Design review of a nanobody against archaeal Rpo5

The target was the archaeal DNA-directed RNA polymerase subunit Rpo5: MPRKFDVLEHELVPKHVLLSKEEANRLLKAMGLKKSELPWIYSTDPVARALKAKPGDVIMIIRQSPTAGESVAFRLVMRG

The starting nanobody, numbered sequentially along its chain, was: EVQLVESGGGLVQPGGSLRLSCAASGFTDEVSFMHWVRQAPGKGLEWIGRILVPSYIDYAPSLKSLVTISRDNSKNTLYLQMNSLRAEDTATYYCVREVVRPGGPSTEHWGQGTTVTVSS

Structure prediction before any mutation:
């Protein structure tokens, strides 16, 4: 369903955000999630490396969907 | 029953700066983007930017160098700092709360708007 206003994004590529410890704690609590419940991403993954993520960090992924609008997902960084 | 109230609008000279505020009340602990959107007289809605957390702030490309969005969670207040104002920045400015839901439609709550007039 389209929004009342158009978010001007030149690309529909998902955005990856390295969260601070405080941001991760707040957002996961608000969504009723624990770090132990998150899908993993290894610290050697190219995205994790670009963000300089370390094991224990949380990466938030923001996607736009034609049917659902924007959604957020989280990944726990694991040593790999 | 989220209520959003914008303030800080008014008359300003070209080249000037202005900071708008959006006070939120009735806030829930849902994950939400806070947006700024404007509408110039006789024009359609124009998205300015959004904030989810301090590490994620996104701006319209044409406005990125002119505006700054911030959020003070202790005051439940969203801010829009605008610099180097021009006549084309004359508009009613709205804050919009977009609640993010996995797999479902988002819900939007709009403020009443605050009017900025840029004129010498």
């Amino acid at each position: 369903m389209p929004r009342k206003f158009d978010v001007l994004e030149h690309e529909l590529v998902p955005k990856h955000v390295l969260l601070s410890k405080e941001e991760a704690n707040r957002l996961l609590k608000a969504m009723g999630l624990k770090k132990s419940e998150l899908p993993w991403i290894y610290s050697t993954d190219p995205v994790a490396r670009a963000l300089k993520a370390k094991p224990g960090d949380v990466i938030m992924i923001i996607r736009q969907s034609p049917t659902a609008g924007e959604s957020v997902a989280f990944r726990l960084v694991m040593r790999g | 029953e989220v209520q959003l109230v914008e303030s800080g609008g008014g008359l300003v000279q070209p080249g000037g700066s202005l900071r708008l505020s959006c006070a939120a009340s009735g806030f829930t602990d849902e994950v939400s983007f806070m947006h700024w959107v404007r509408q110039a007289p006789g024009k359609g809605l124009e998205w300015i930017g959004r904030i989810l957390v301090p590490s994620y702030i996104d701006y319209a490309p044409s406005l990125k160098s002119l505006v700054t969005i911030s959020r003070d969670n202790s005051k439940n207040t969203l801010y829009l700092q605008m610099n180097s104002l021009r006549a084309e920045d004359t508009a009613t400015y709205y804050c919009v709360r977009e609640v993010v839901r996995p797999g479902g439609p988002s819900t939007e709550h709009w403020g009443q708007g605050t009017t900025v007039t840029v004129s010498s």

All structures and outcomes here were predicted by computation, not measured.

Step 1 made the binder mutation Asp58→Thr in CDR2 of the starting design, which had no reliable pose. It was predicted to stabilize the complex and became the baseline. Thr58 hydrogen-bonded to target Glu9 and lay against Glu9 and Val13. Removing a negative charge near Glu9 may have helped.

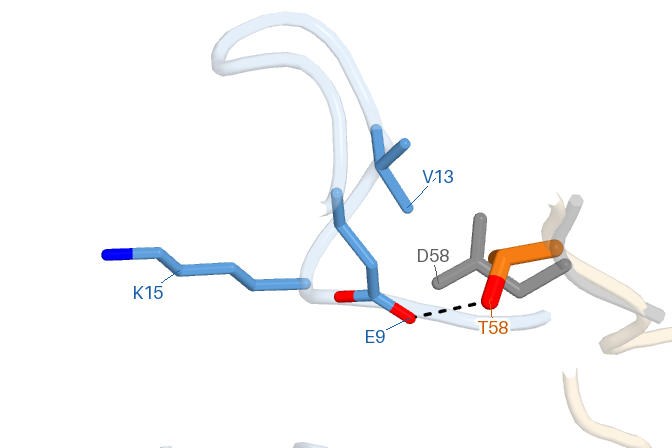
Asp58→Thr, with the old side chain gray, the new one orange, and target Glu9, Val13 and Lys15 blue. The close-ups each come from a single predicted structure, whose polar contacts are dashed; some don't hold up in repeat predictions, and the text doesn't count them.

Step 2 tried Glu98→Ser in CDR3. Glu98 formed a salt bridge with target Arg3 but also sat near the like-charged target Glu70. The mutation was predicted to be severely damaging. No dependable pose remained, suggesting that the bridge outweighed any repulsion.

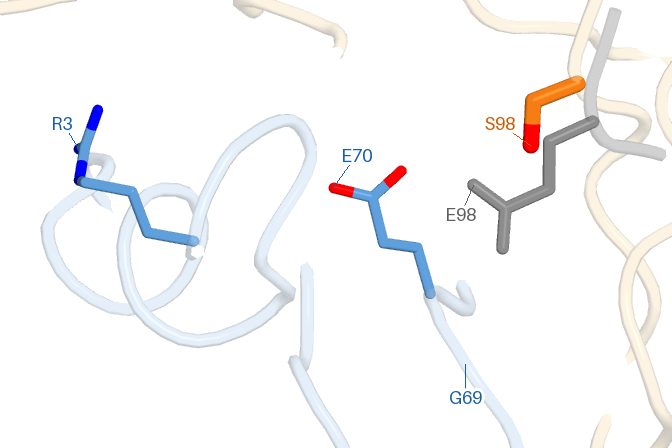
Glu98→Ser with target Arg3, Gly69 and Glu70.

Step 3 combined Arg50→Ala + Tyr56→Arg + Val100→Thr. Arg50 bridged to target Glu9 and Glu70, close to the positive Arg3. Tyr56 hydrogen-bonded to target Glu9 and covered Val17 and Ile62, while Val100 touched target Ser71. The variant greatly underperformed in silico and could not be placed reliably. Lost salt bridges and a charge beside nonpolar residues were plausible causes, though no mutation was isolated.

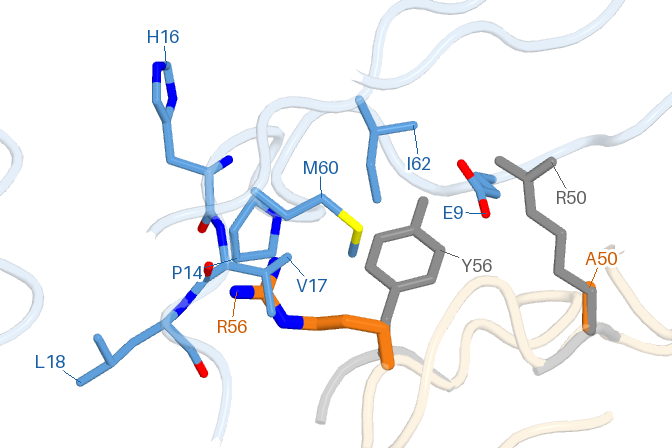
Tyr56→Arg + Arg50→Ala laid onto the earlier pose, with target Glu9, Val17, Met60 and Ile62.

Step 4 introduced Thr58→Glu + Val100→Phe + Ser106→Phe. Thr58 contacted target Glu9 and Val13, Val100 met target Ser71, and Ser106 grazed target Met1 and Ala68. The combination was predicted to be advantageous and became the baseline. Glu58 lay against target Leu8 and formed a salt bridge with Lys15, Phe100 settled among target Leu27, Met31, Val72 and Phe74, and Phe106 brushed target Met1 and Arg3. Binder Arg50 traded its bridge to target Glu9 for contact with Val7. The hydrophobic burial and the new charge pair could both have contributed.

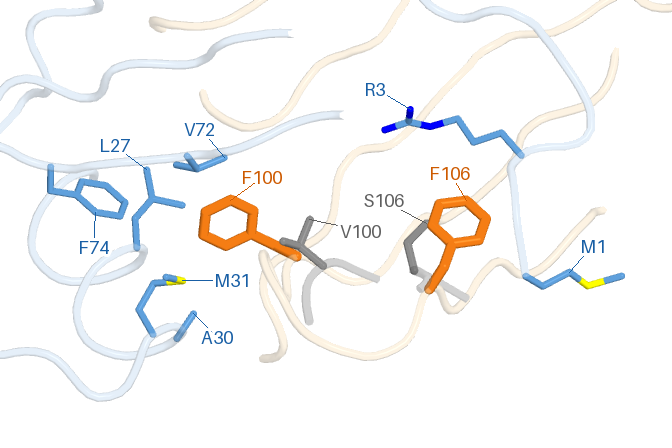
Val100→Phe + Ser106→Phe, the old binder laid onto the new pose, with target Arg3, Leu27, Met31, Val72 and Phe74.

Step 5 tested Pro105→Leu at a CDR3 position without lasting target contact. It was predicted to destabilize the complex. Leucine found no steady partner either, and binder Phe100 lost target Leu27, so proline may have been shaping the loop.

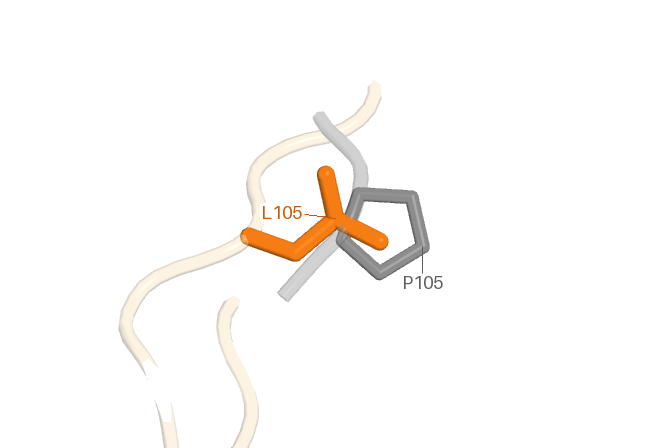
Pro105→Leu, with no target residue near enough to draw.

Step 6 made His35→Ile + Val53→His + Tyr56→Val. His35 rested on target Phe5, Val53 on target Glu23 and Leu27, and Tyr56 on target Val17, Met60 and Ile62. The set was predicted to be highly damaging and left no credible pose. Reshaping three packing sites probably spoiled the fit, but their shares could not be separated.

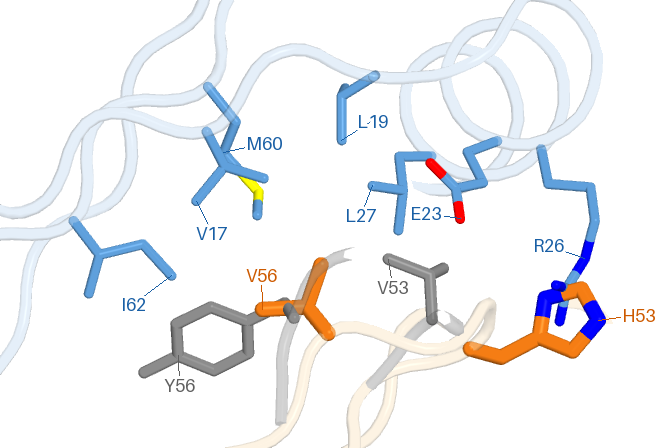
Tyr56→Val + Val53→His laid onto the earlier pose, with target Val17, Glu23, Leu27, Met60 and Ile62.

Step 7, Glu58→Tyr, replaced the residue that touched target Leu8 and paired with Lys15. It was predicted to destabilize the complex greatly, and no trustworthy pose emerged. Since neutral threonine had supported a pose earlier, the ring's bulk may have mattered alongside the lost charge.

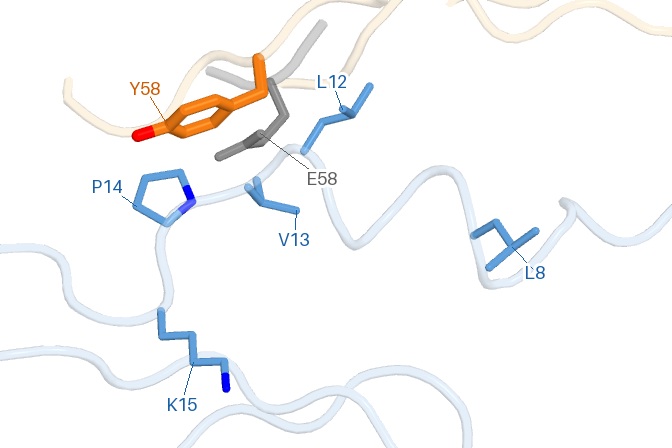
Glu58→Tyr with target Leu8, Val13 and Lys15.

Step 8, Phe106→Gly, removed a ring that only skimmed target Met1 and Arg3. The mutation was predicted to be tolerated, with essentially no change, and the baseline kept Phe106. Glycine just grazed target Met1, and the ring had apparently contributed little.

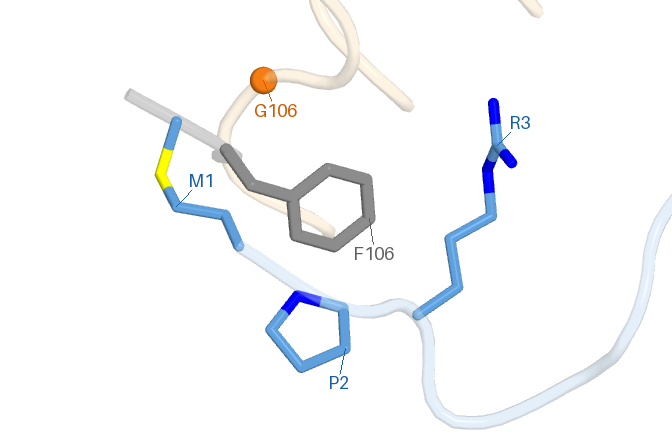
Phe106→Gly with target Met1, Pro2 and Arg3.

Step 9 tried Pro54→His in CDR2, where proline sat against Glu23 on a target helix. The variant underperformed badly in silico. With no reliable pose to inspect, the cause was uncertain, but the loop may have needed proline's rigidity or compactness.

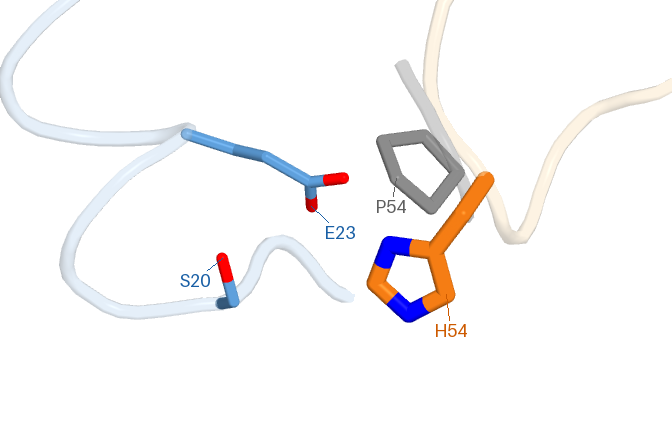
Pro54→His with target Ser20 and Glu23.

Step 10 combined His35→Gly + Glu58→Asp + Phe100→Pro. The old residues respectively touched target Phe5, target Leu8 and Lys15, and the target's hydrophobic patch around Met31. This was predicted to be damaging. The pose shifted, Gly35 had no steady contact, Pro100 kept only target Met31, and binder Trp47 left target Val7 and Leu8. Asp58 preserved the salt bridge, making lost packing the likelier explanation.

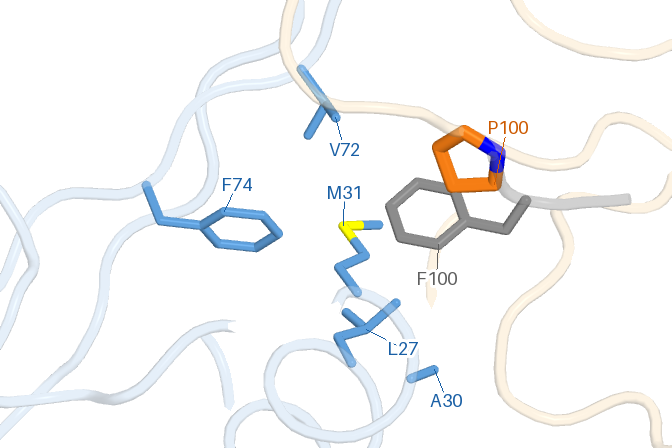
Phe100→Pro with target Leu27, Met31, Val72 and Phe74.

Step 11 made Pro54→Ile, again replacing the proline beside target Glu23. It was predicted to destabilize the complex substantially. Isoleucine touched target Glu22 and Glu23, but binder Tyr56 lost target Met60 and binder Phe100 lost target Met31. A local change in the loop seemed to disturb distant packing.

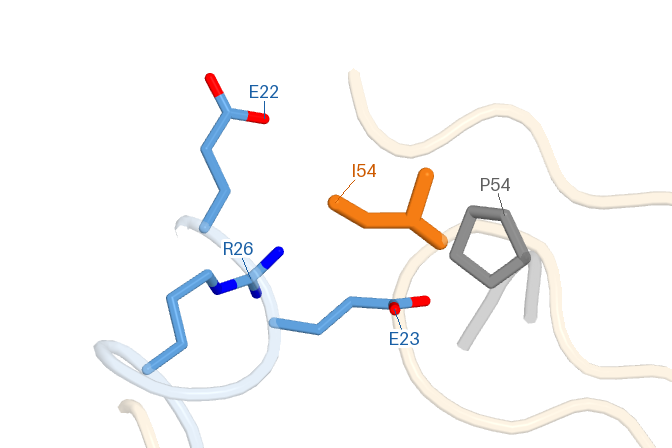
Pro54→Ile with target Glu22, Glu23 and Arg26.

Step 12, Phe100→Trp, enlarged the ring lying among target Leu27, Met31, Val72 and Phe74. It underperformed the baseline in silico. Tryptophan kept target Met31 and Val72 but exchanged Leu27 and Phe74 for the polar Glu70 and Ser71, perhaps because it was too large for the same seat.

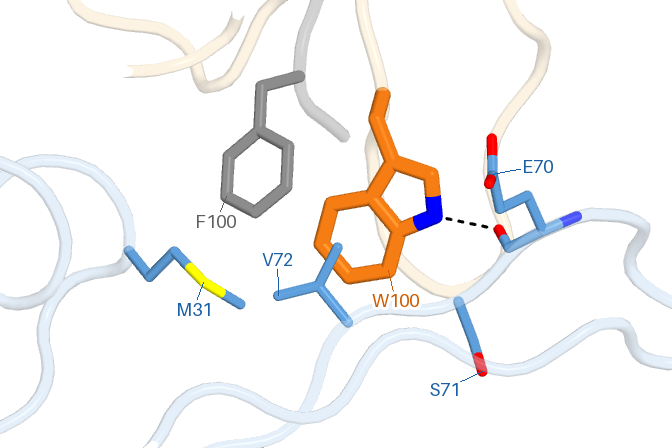
Phe100→Trp, the old binder laid onto the new pose, with target Met31, Glu70, Ser71 and Val72.

Step 13 introduced Val31→Leu + Pro54→Tyr + Phe106→Ile. Val31 in CDR1 touched target Arg26, Leu27 and Ala30, Pro54 met target Glu23, and Phe106 brushed target Met1 and Arg3. Together they were predicted to be very damaging. Tyr54 hydrogen-bonded to target Glu22 and Arg26, Leu31 reached target Leu27, Met31 and Val72, and Ile106 made only faint contact. Binder Leu52 and Phe100 both lost target Leu27, and binder Tyr56 lost target Met60. Replacing Pro54 might have sufficed, given steps 9 and 11, though Leu31 could also have crowded its neighbours.

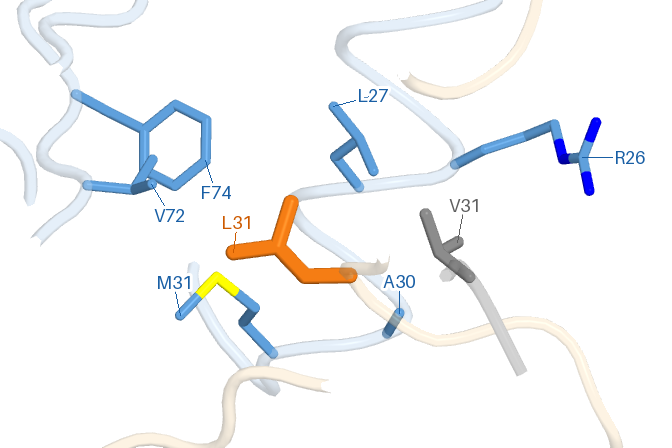
Val31→Leu with target Arg26, Leu27, Ala30, Met31 and Val72.

Step 14 tested Phe106→Leu, replacing the ring in glancing contact with target Met1 and Arg3. It outperformed the baseline in silico and was carried forward. Leucine nestled against target Arg3, probably fitting along its side chain better than the rigid ring, while offering a surface that glycine lacked.

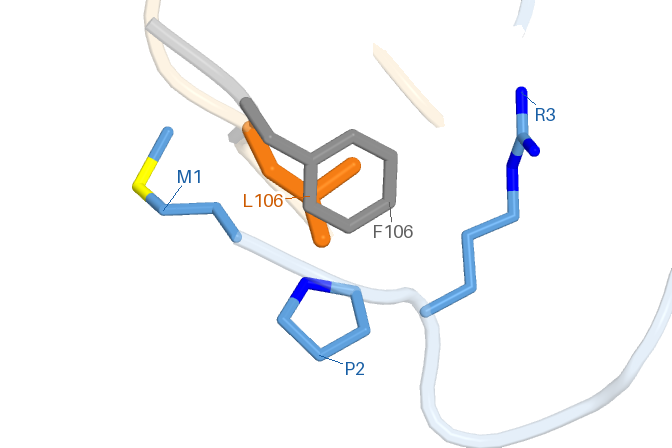
Phe106→Leu with target Met1, Pro2 and Arg3.

Step 15 repeated Pro105→Leu on the new baseline, where proline still had no persistent target contact. It was predicted to destabilize the complex sharply. Leu105 made a backbone-to-backbone hydrogen bond with target Glu70, but binder Phe100 lost target Leu27 and Ala30, and binder Pro102 lost target Val72. As in step 5, proline appeared to position the rest of CDR3.

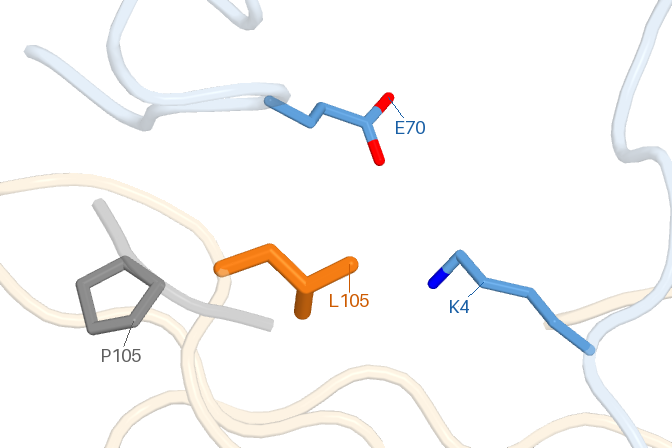
Pro105→Leu, the old binder laid onto the new pose, with target Lys4 and Glu70.

Step 16 tried His35→Trp at the CDR1 residue resting on target Phe5. The variant underperformed by a wide margin in silico. Tryptophan held no steady contact, the pose moved, and binder Leu45 and Arg50 lost target Lys4 and Val7, respectively. The site probably lacked room for the larger ring.

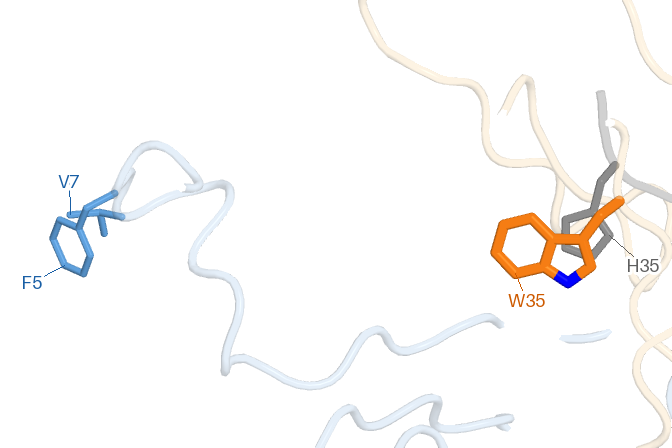
His35→Trp with target Phe5 and Val7.

The best design came from step 14 and carried Asp58→Glu + Val100→Phe + Ser106→Leu. It far outperformed the start in silico, although its predicted interface was only moderately confident.

Its sequence was: EVQLVESGGGLVQPGGSLRLSCAASGFTDEVSFMHWVRQAPGKGLEWIGRILVPSYIEYAPSLKSLVTISRDNSKNTLYLQMNSLRAEDTATYYCVREVFRPGGPLTEHWGQGTTVTVSS

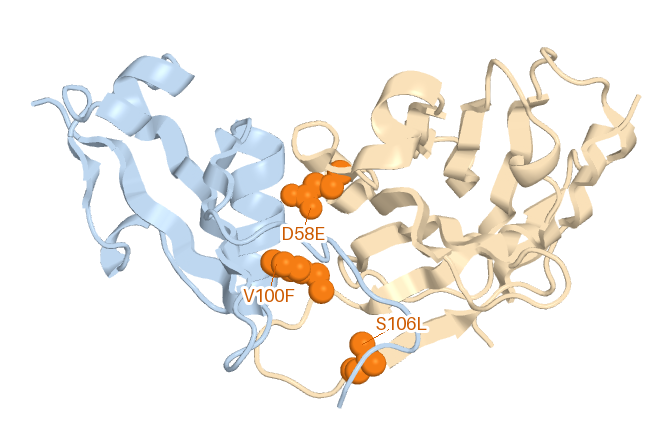
The final complex, with the target pale blue, the binder pale orange and the side chains that differed from the start as orange spheres.

Overall, the predictions favored a binder covering three largely nonpolar areas of Rpo5. Phe100 lay on target Leu27, Ala30, Met31 and Val72, where phenylalanine suited better than tryptophan. Tyr56 covered target Val17, Met60 and Ile62. Binder His35, Val37, Trp47, Val96 and Trp110 gathered around target Phe5.

Around these areas, the predictions favored an acidic Glu98 and an aliphatic Leu106 against target Arg3, and the best design retained Arg50 paired with target Glu70. Glutamate suited binder position 58 beside target Leu8 and Lys15, although its salt bridge was absent from the final model. The predictions also favored keeping binder Pro54 and Pro105, and avoiding tryptophan at 35 or 100, tyrosine at 58, and new hydrogen bonds that came at the cost of hydrophobic packing.